# Designing a helical minibinder against ThiS

This site on ThiS, a bacterial sulfur carrier in thiamine biosynthesis, posed a mixed chemical problem. Exposed aromatic and aliphatic side chains on its strands lay beside loops bearing charges and free backbone groups. A binder had to cover the greasy surface without stranding the polar groups around it.

Target sequence: MARVVVAPALSRRLPGQGDDRELALDLPGDTVADVLGALFARHPPLRGYVLDEQGAPRRHIALFIDGDALQPKNELSRPVSPGAEIYVMQALSGG

Starting binder: SKAELKVLIKDLKIMLKFIAKAVDKAKGDPEAVENLKEAAEELTDFEENELAEVLEDDDADDEEIDEMIEKLTKKNDKLFDLFDEVESQ

Every structure here was computed rather than measured, as was every verdict on whether an edit helped, hurt or preserved binding.

The starting design, the first incumbent, approached with helices 1 and 3. Its Ile14, Met15 and Phe18 covered the target patch formed by Phe64, Tyr87 and Met89, while its Phe80 lay against target residues 60–62, 90 and 91. Each candidate was built from the incumbent and compared with it. All edits refer to the binder.

## 1. F18S and N76Y

With F18S and N76Y, the candidate was expected to be a weaker binder. Phe18 in helix 1 had covered target Phe64, Gly67, Tyr87 and Met89, and Asn76 in helix 3 had hydrogen-bonded to the backbone of target Leu92. No reliable pose emerged, so lost aromatic cover and crowding by tyrosine were only possible explanations.

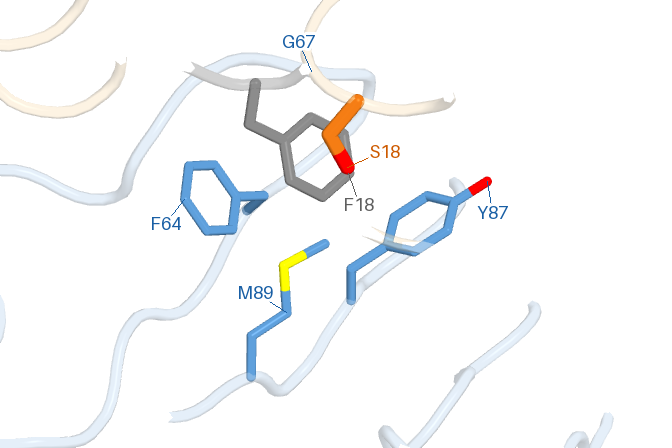
F18S by target Phe64, Gly67, Tyr87 and Met89, with the old side chain gray, the new one orange and target residues blue. Throughout, dashed lines are the polar contacts of just the one model drawn; the description keeps to bonds found in a majority of the models.

## 2. D81G and D84E

D81G and D84E left predicted binding essentially unchanged, and the incumbent stayed. On helix 3, Gly81 gave up the salt bridge to target Arg59, while Glu84 formed one with target Lys73, where Asp84 had lacked a steady partner. One exposed ion pair may have offset the other.

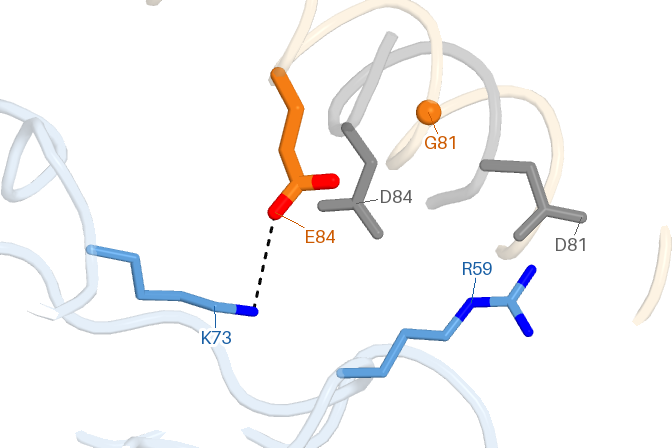
D81G and D84E near target Arg59 and Lys73.

## 3. L8E and D77E

The L8E and D77E candidate ranked about level and was not kept. Position 8 switched from target Leu92 to Ser93. Position 77 did the reverse, surrendering its hydrogen bonds to Ser93 and resting against Leu92. This target loop apparently tolerated an exchange of partners.

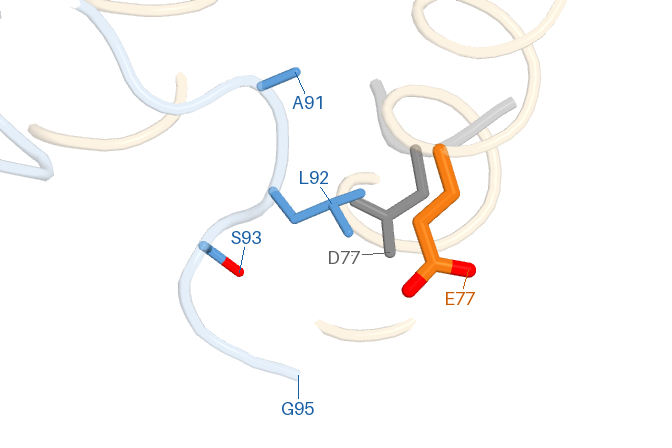
D77E beside target Ala91, Leu92, Ser93 and Gly95.

## 4. K74E and E87A

K74E and E87A raised predicted affinity, and both were carried forward. Position 74 had no steady target contact in either form. Near the end of helix 3, Glu87 had leaned on target Gln71, whereas Ala87 met target Lys73 and hydrogen-bonded with it backbone to backbone. Binder Asp84 also paired with that lysine. The smaller side chain may have allowed a closer approach, though neither edit was tested alone.

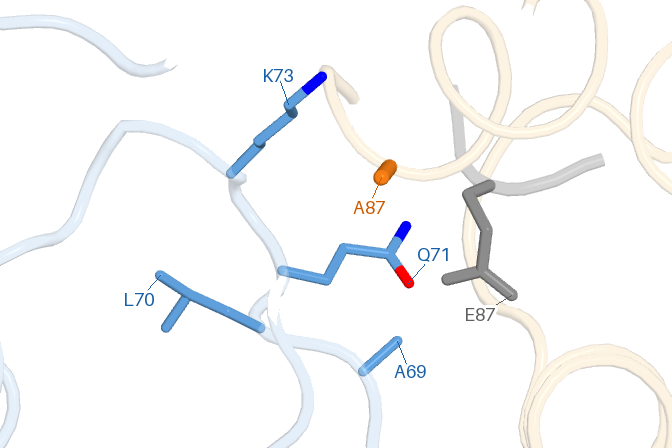
E87A near target Ala69, Leu70, Gln71 and Lys73.

## 5. V7I and D11S

V7I with D11S ranked lower than the new incumbent. In helix 1, Ile7 extended valine's contact with target Pro8 to Arg12 and Asp20, and Ser11 traded Pro8 for a hydrogen bond to the Ala9 backbone. Farther away, binder Met15 and Phe83 lost target Phe64 and Ala62 respectively, which may have outweighed the local gains.

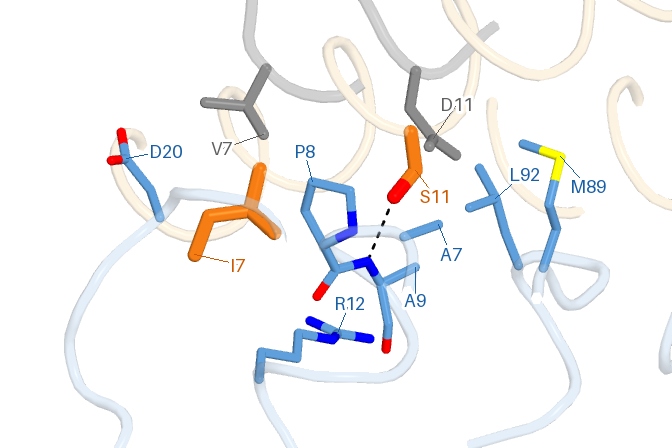
V7I and D11S among target Ala7, Pro8, Ala9, Arg12, Asp20, Met89 and Leu92.

## 6. L8K and F80V

L8K and F80V were expected to reduce affinity. Lys8 lost leucine's contact with target Leu92. Phe80 had spanned target His60, Ala62, Met89, Gln90 and Ala91, but Val80 only grazed Ala91, and the binder shifted. Valine was probably too short to fill that surface.

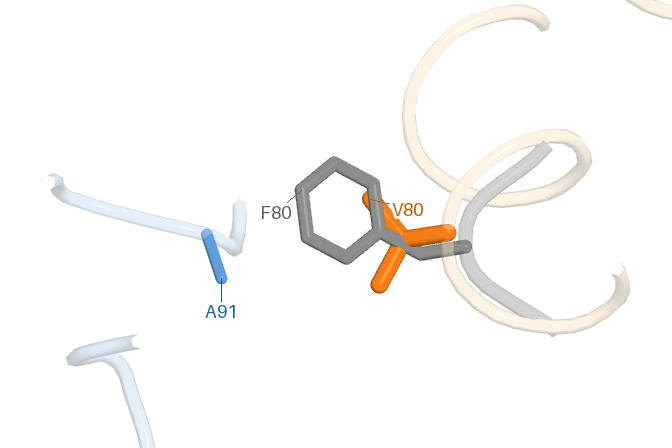
F80V by target Ala91, with the old binder superimposed on the new pose.

## 7. I19T and D84E

Predicted affinity held roughly steady with I19T and D84E, so neither was adopted. Ile19 had only brushed target Phe64, leaving little for threonine to lose. Glu84 kept the salt bridge to target Lys73 but left Arg59, suggesting that either acid could serve here.

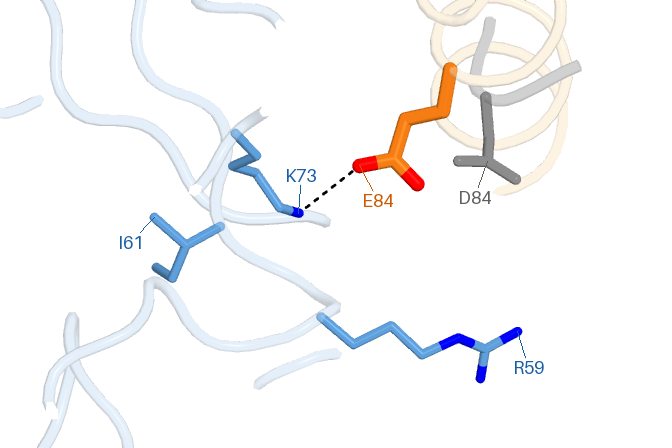
D84E near target Arg59, Ile61 and Lys73, with the old binder overlaid on the new pose.

## 8. M15V and L72F

M15V and L72F gave a far lower predicted affinity. Met15 had reached target Phe64 and Met89, while Leu72 in helix 3 had just skimmed target Leu92. Valine is shorter and less comfortable in a helix, and phenylalanine needs more room, but without a trustworthy pose the cause stayed uncertain.

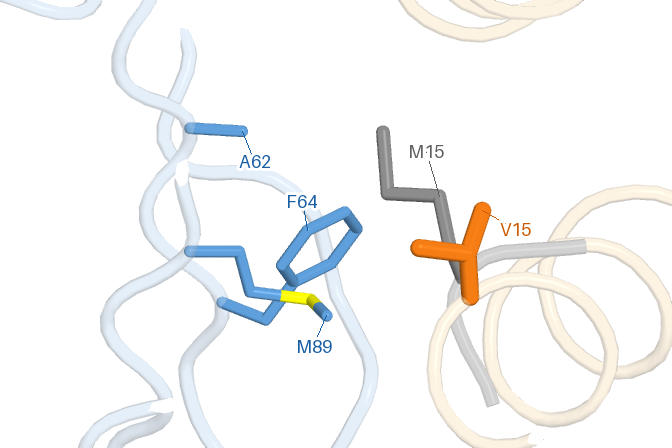
M15V near target Ala62, Phe64 and Met89.

## 9. K21N and N76V

Predicted binding was reduced by K21N and N76V. Lys21 in helix 1 had bonded to the backbone of target Asp66 and paired with Asp68. Asn21 hydrogen-bonded to Gly67 and Asp68 but offered no countercharge. Val76 still touched target Leu92, yet its side chain could not hydrogen-bond to the backbone. Either polar loss could have mattered.

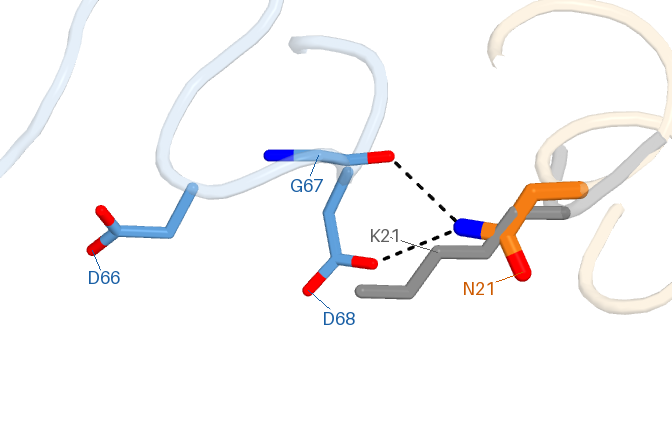
K21N beside target Asp66, Gly67 and Asp68.

## 10. F18L and I19L

The F18L and I19L candidate was expected to bind more weakly. Leu18 retained target Phe64 and Tyr87 but missed Gly67 and Met89, and Leu19 lost the faint contact with Phe64. The pose moved, and binder Lys21 left target Asp68. A flat ring seemed to cover this patch better than a branched chain.

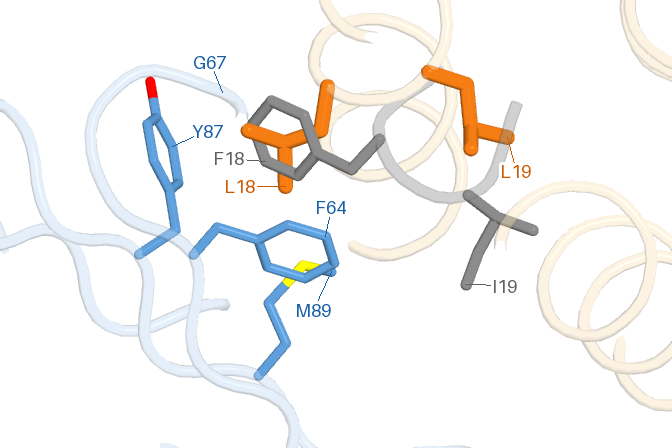
F18L and I19L by target Phe64, Gly67, Tyr87 and Met89.

## 11. F80M and D81E

F80M together with D81E ranked lower. Met80 held none of phenylalanine's contacts steadily, and Glu81 lost a marginal one with target Arg59. Binder Asn76 also lost its bond to target Leu92. Hydrophobicity alone appeared insufficient at position 80, perhaps because methionine lacks a ring's broad, rigid face.

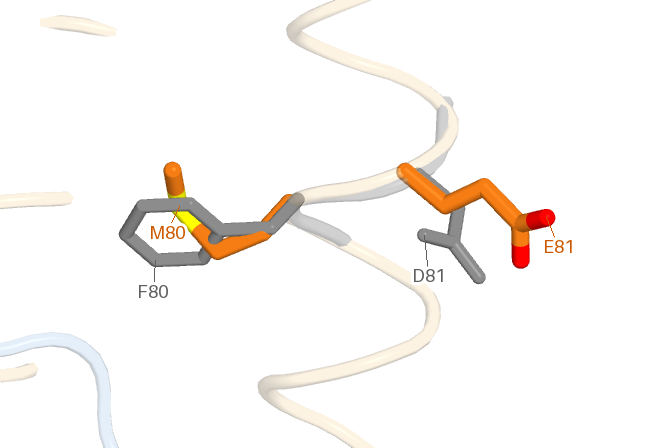
F80M and D81E, with the old binder superimposed on the new pose and no target residue close enough to draw.

## 12. L72S and A87V

Predicted affinity was lower with L72S and A87V. Ser72 dropped the light contact with target Leu92. Val87 settled against target Ala69 and Gln71 in place of alanine's backbone bond to Lys73. The added bulk may have displaced the helix end, as binder Phe83 also left target Ala62.

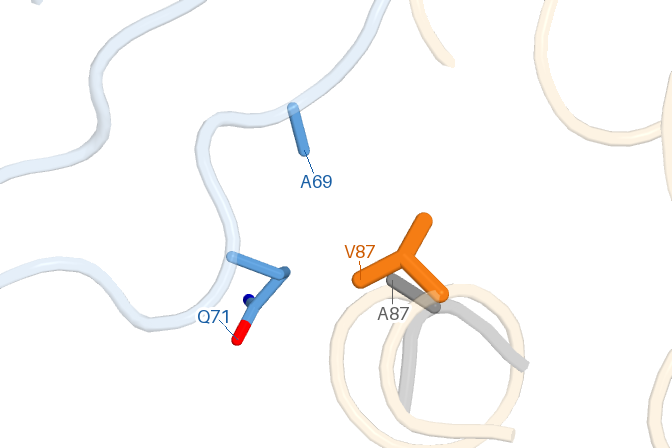
A87V by target Ala69 and Gln71, with the old binder overlaid on the new pose.

## 13. K10H and F18W

K10H and F18W produced a weaker predicted binder. His10 grazed target Pro8 and Asp20, where lysine had made no steady contact. Trp18 kept target Phe64, Gly67 and Tyr87 but lost Met89, and the bridge from binder Lys21 to target Asp68 broke. The larger ring may have fitted this patch less well.

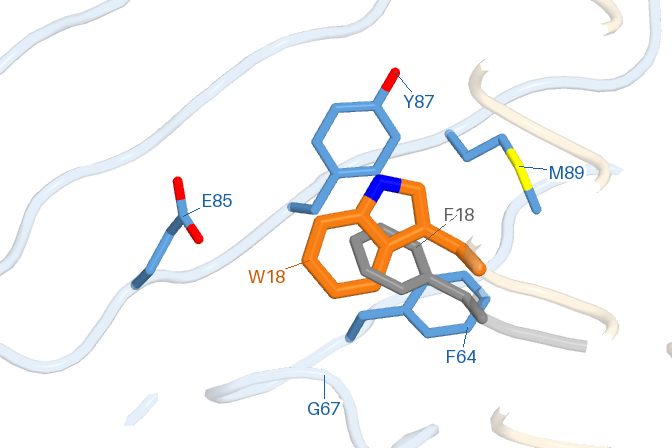
F18W among target Phe64, Gly67, Glu85, Tyr87 and Met89.

## 14. V7I and T73K

V7I and T73K improved predicted binding, and this candidate became the incumbent. Ile7 exchanged target Pro8 for glancing contacts with Arg12 and Asp20. Binder Lys73 only brushed target Ser93, whereas threonine had rested on both Leu92 and Ser93. Binder Asp11 gained a salt bridge to target Arg12, but other contacts vanished, so the contacts did not clearly explain the gain. V7I had also appeared in the lower-ranking candidate 5, so its own contribution remained unknown.

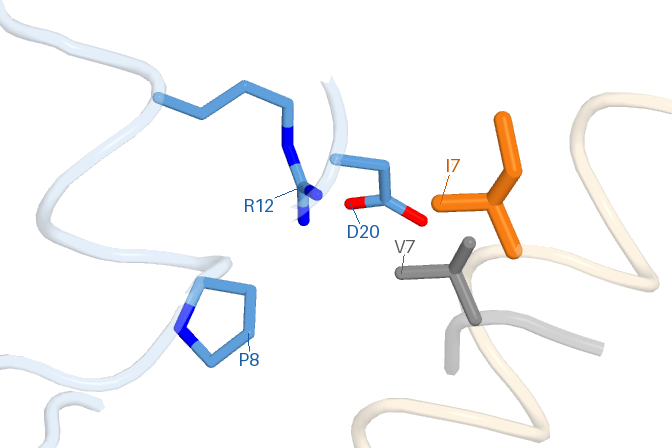
V7I near target Pro8, Arg12 and Asp20.

## 15. N76D and F80W

N76D and F80W were expected to enhance affinity, and both were kept. Asp76 preserved asparagine's packing and backbone hydrogen bond with target Leu92. Trp80 retained target His60, Met89, Gln90 and Ala91 and added Ile61 and Ala62. The broader indole plausibly filled this surface better, although the edits were not separated.

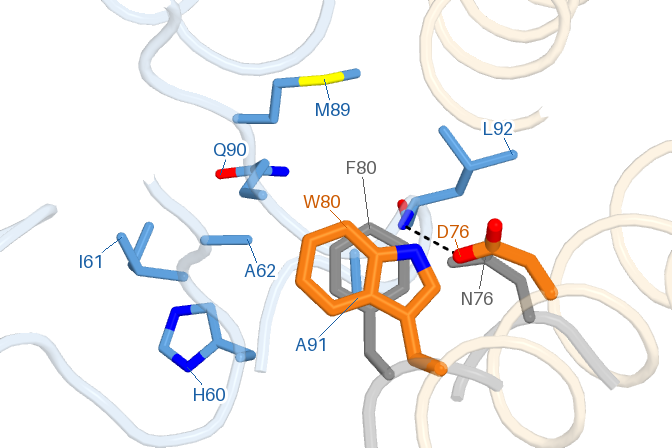
F80W and N76D against target His60, Ile61, Ala62, Met89, Gln90, Ala91 and Leu92.

## 16. L72I and F83L

With L72I and F83L, the candidate ranked lower. Ile72 touched target Leu92 just as leucine had. In helix 3, Leu83 kept target Phe64 but no longer reached Ala69, and binder Met15 lost target Met89. Thinner hydrophobic cover was a plausible cause.

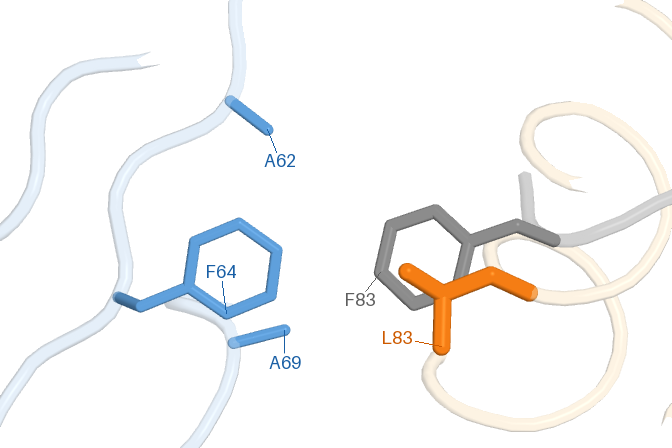
F83L near target Ala62, Phe64 and Ala69.

## What this target wants from a binder

Candidate 15 was the best overall, with a confidently modelled interface and far higher predicted affinity than the start. It carried V7I, T73K, K74E, N76D, F80W and E87A.

Final binder: SKAELKILIKDLKIMLKFIAKAVDKAKGDPEAVENLKEAAEELTDFEENELAEVLEDDDADDEEIDEMIEKLKEKDDKLWDLFDEVASQ

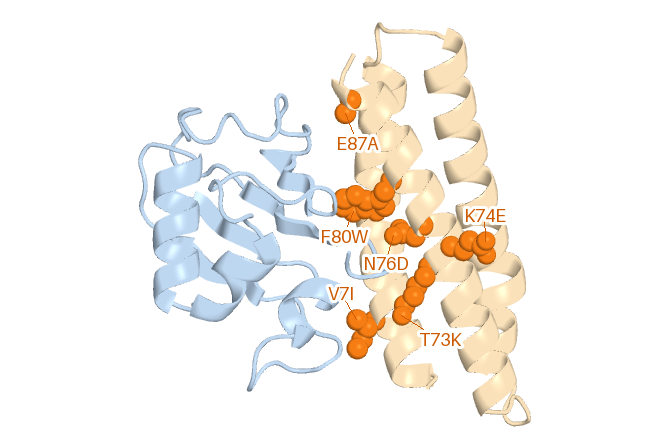
The final complex, with the target pale blue, the binder pale orange and side chains that differ from the start as orange spheres.

Since edits came in pairs, preferences at single positions remain inferences. The predictions favored a hydrophobic center, with binder Ile14, Met15, Phe18 and Phe83 over the target's Phe64, Tyr87 and Met89 patch, and a large aromatic at binder position 80 spanning target residues 60–62 and 89–91. Ring size seemed to depend on the site, with tryptophan favored at 80 and phenylalanine at 18.

Around that center, they favored binder Lys21 facing target Asp68, and Asn or Asp at 76 to hydrogen-bond with the target Leu92 backbone. Small alanine was favored at binder position 87, although in the final model it touched target Gln71 rather than Lys73. The acidic binder positions 77, 81 and 84 looked more forgiving.

The predictions argued against shrinking Met15, removing the rings at 18, 80 or 83, and giving up the charge at 21 or the hydrogen bond at 76.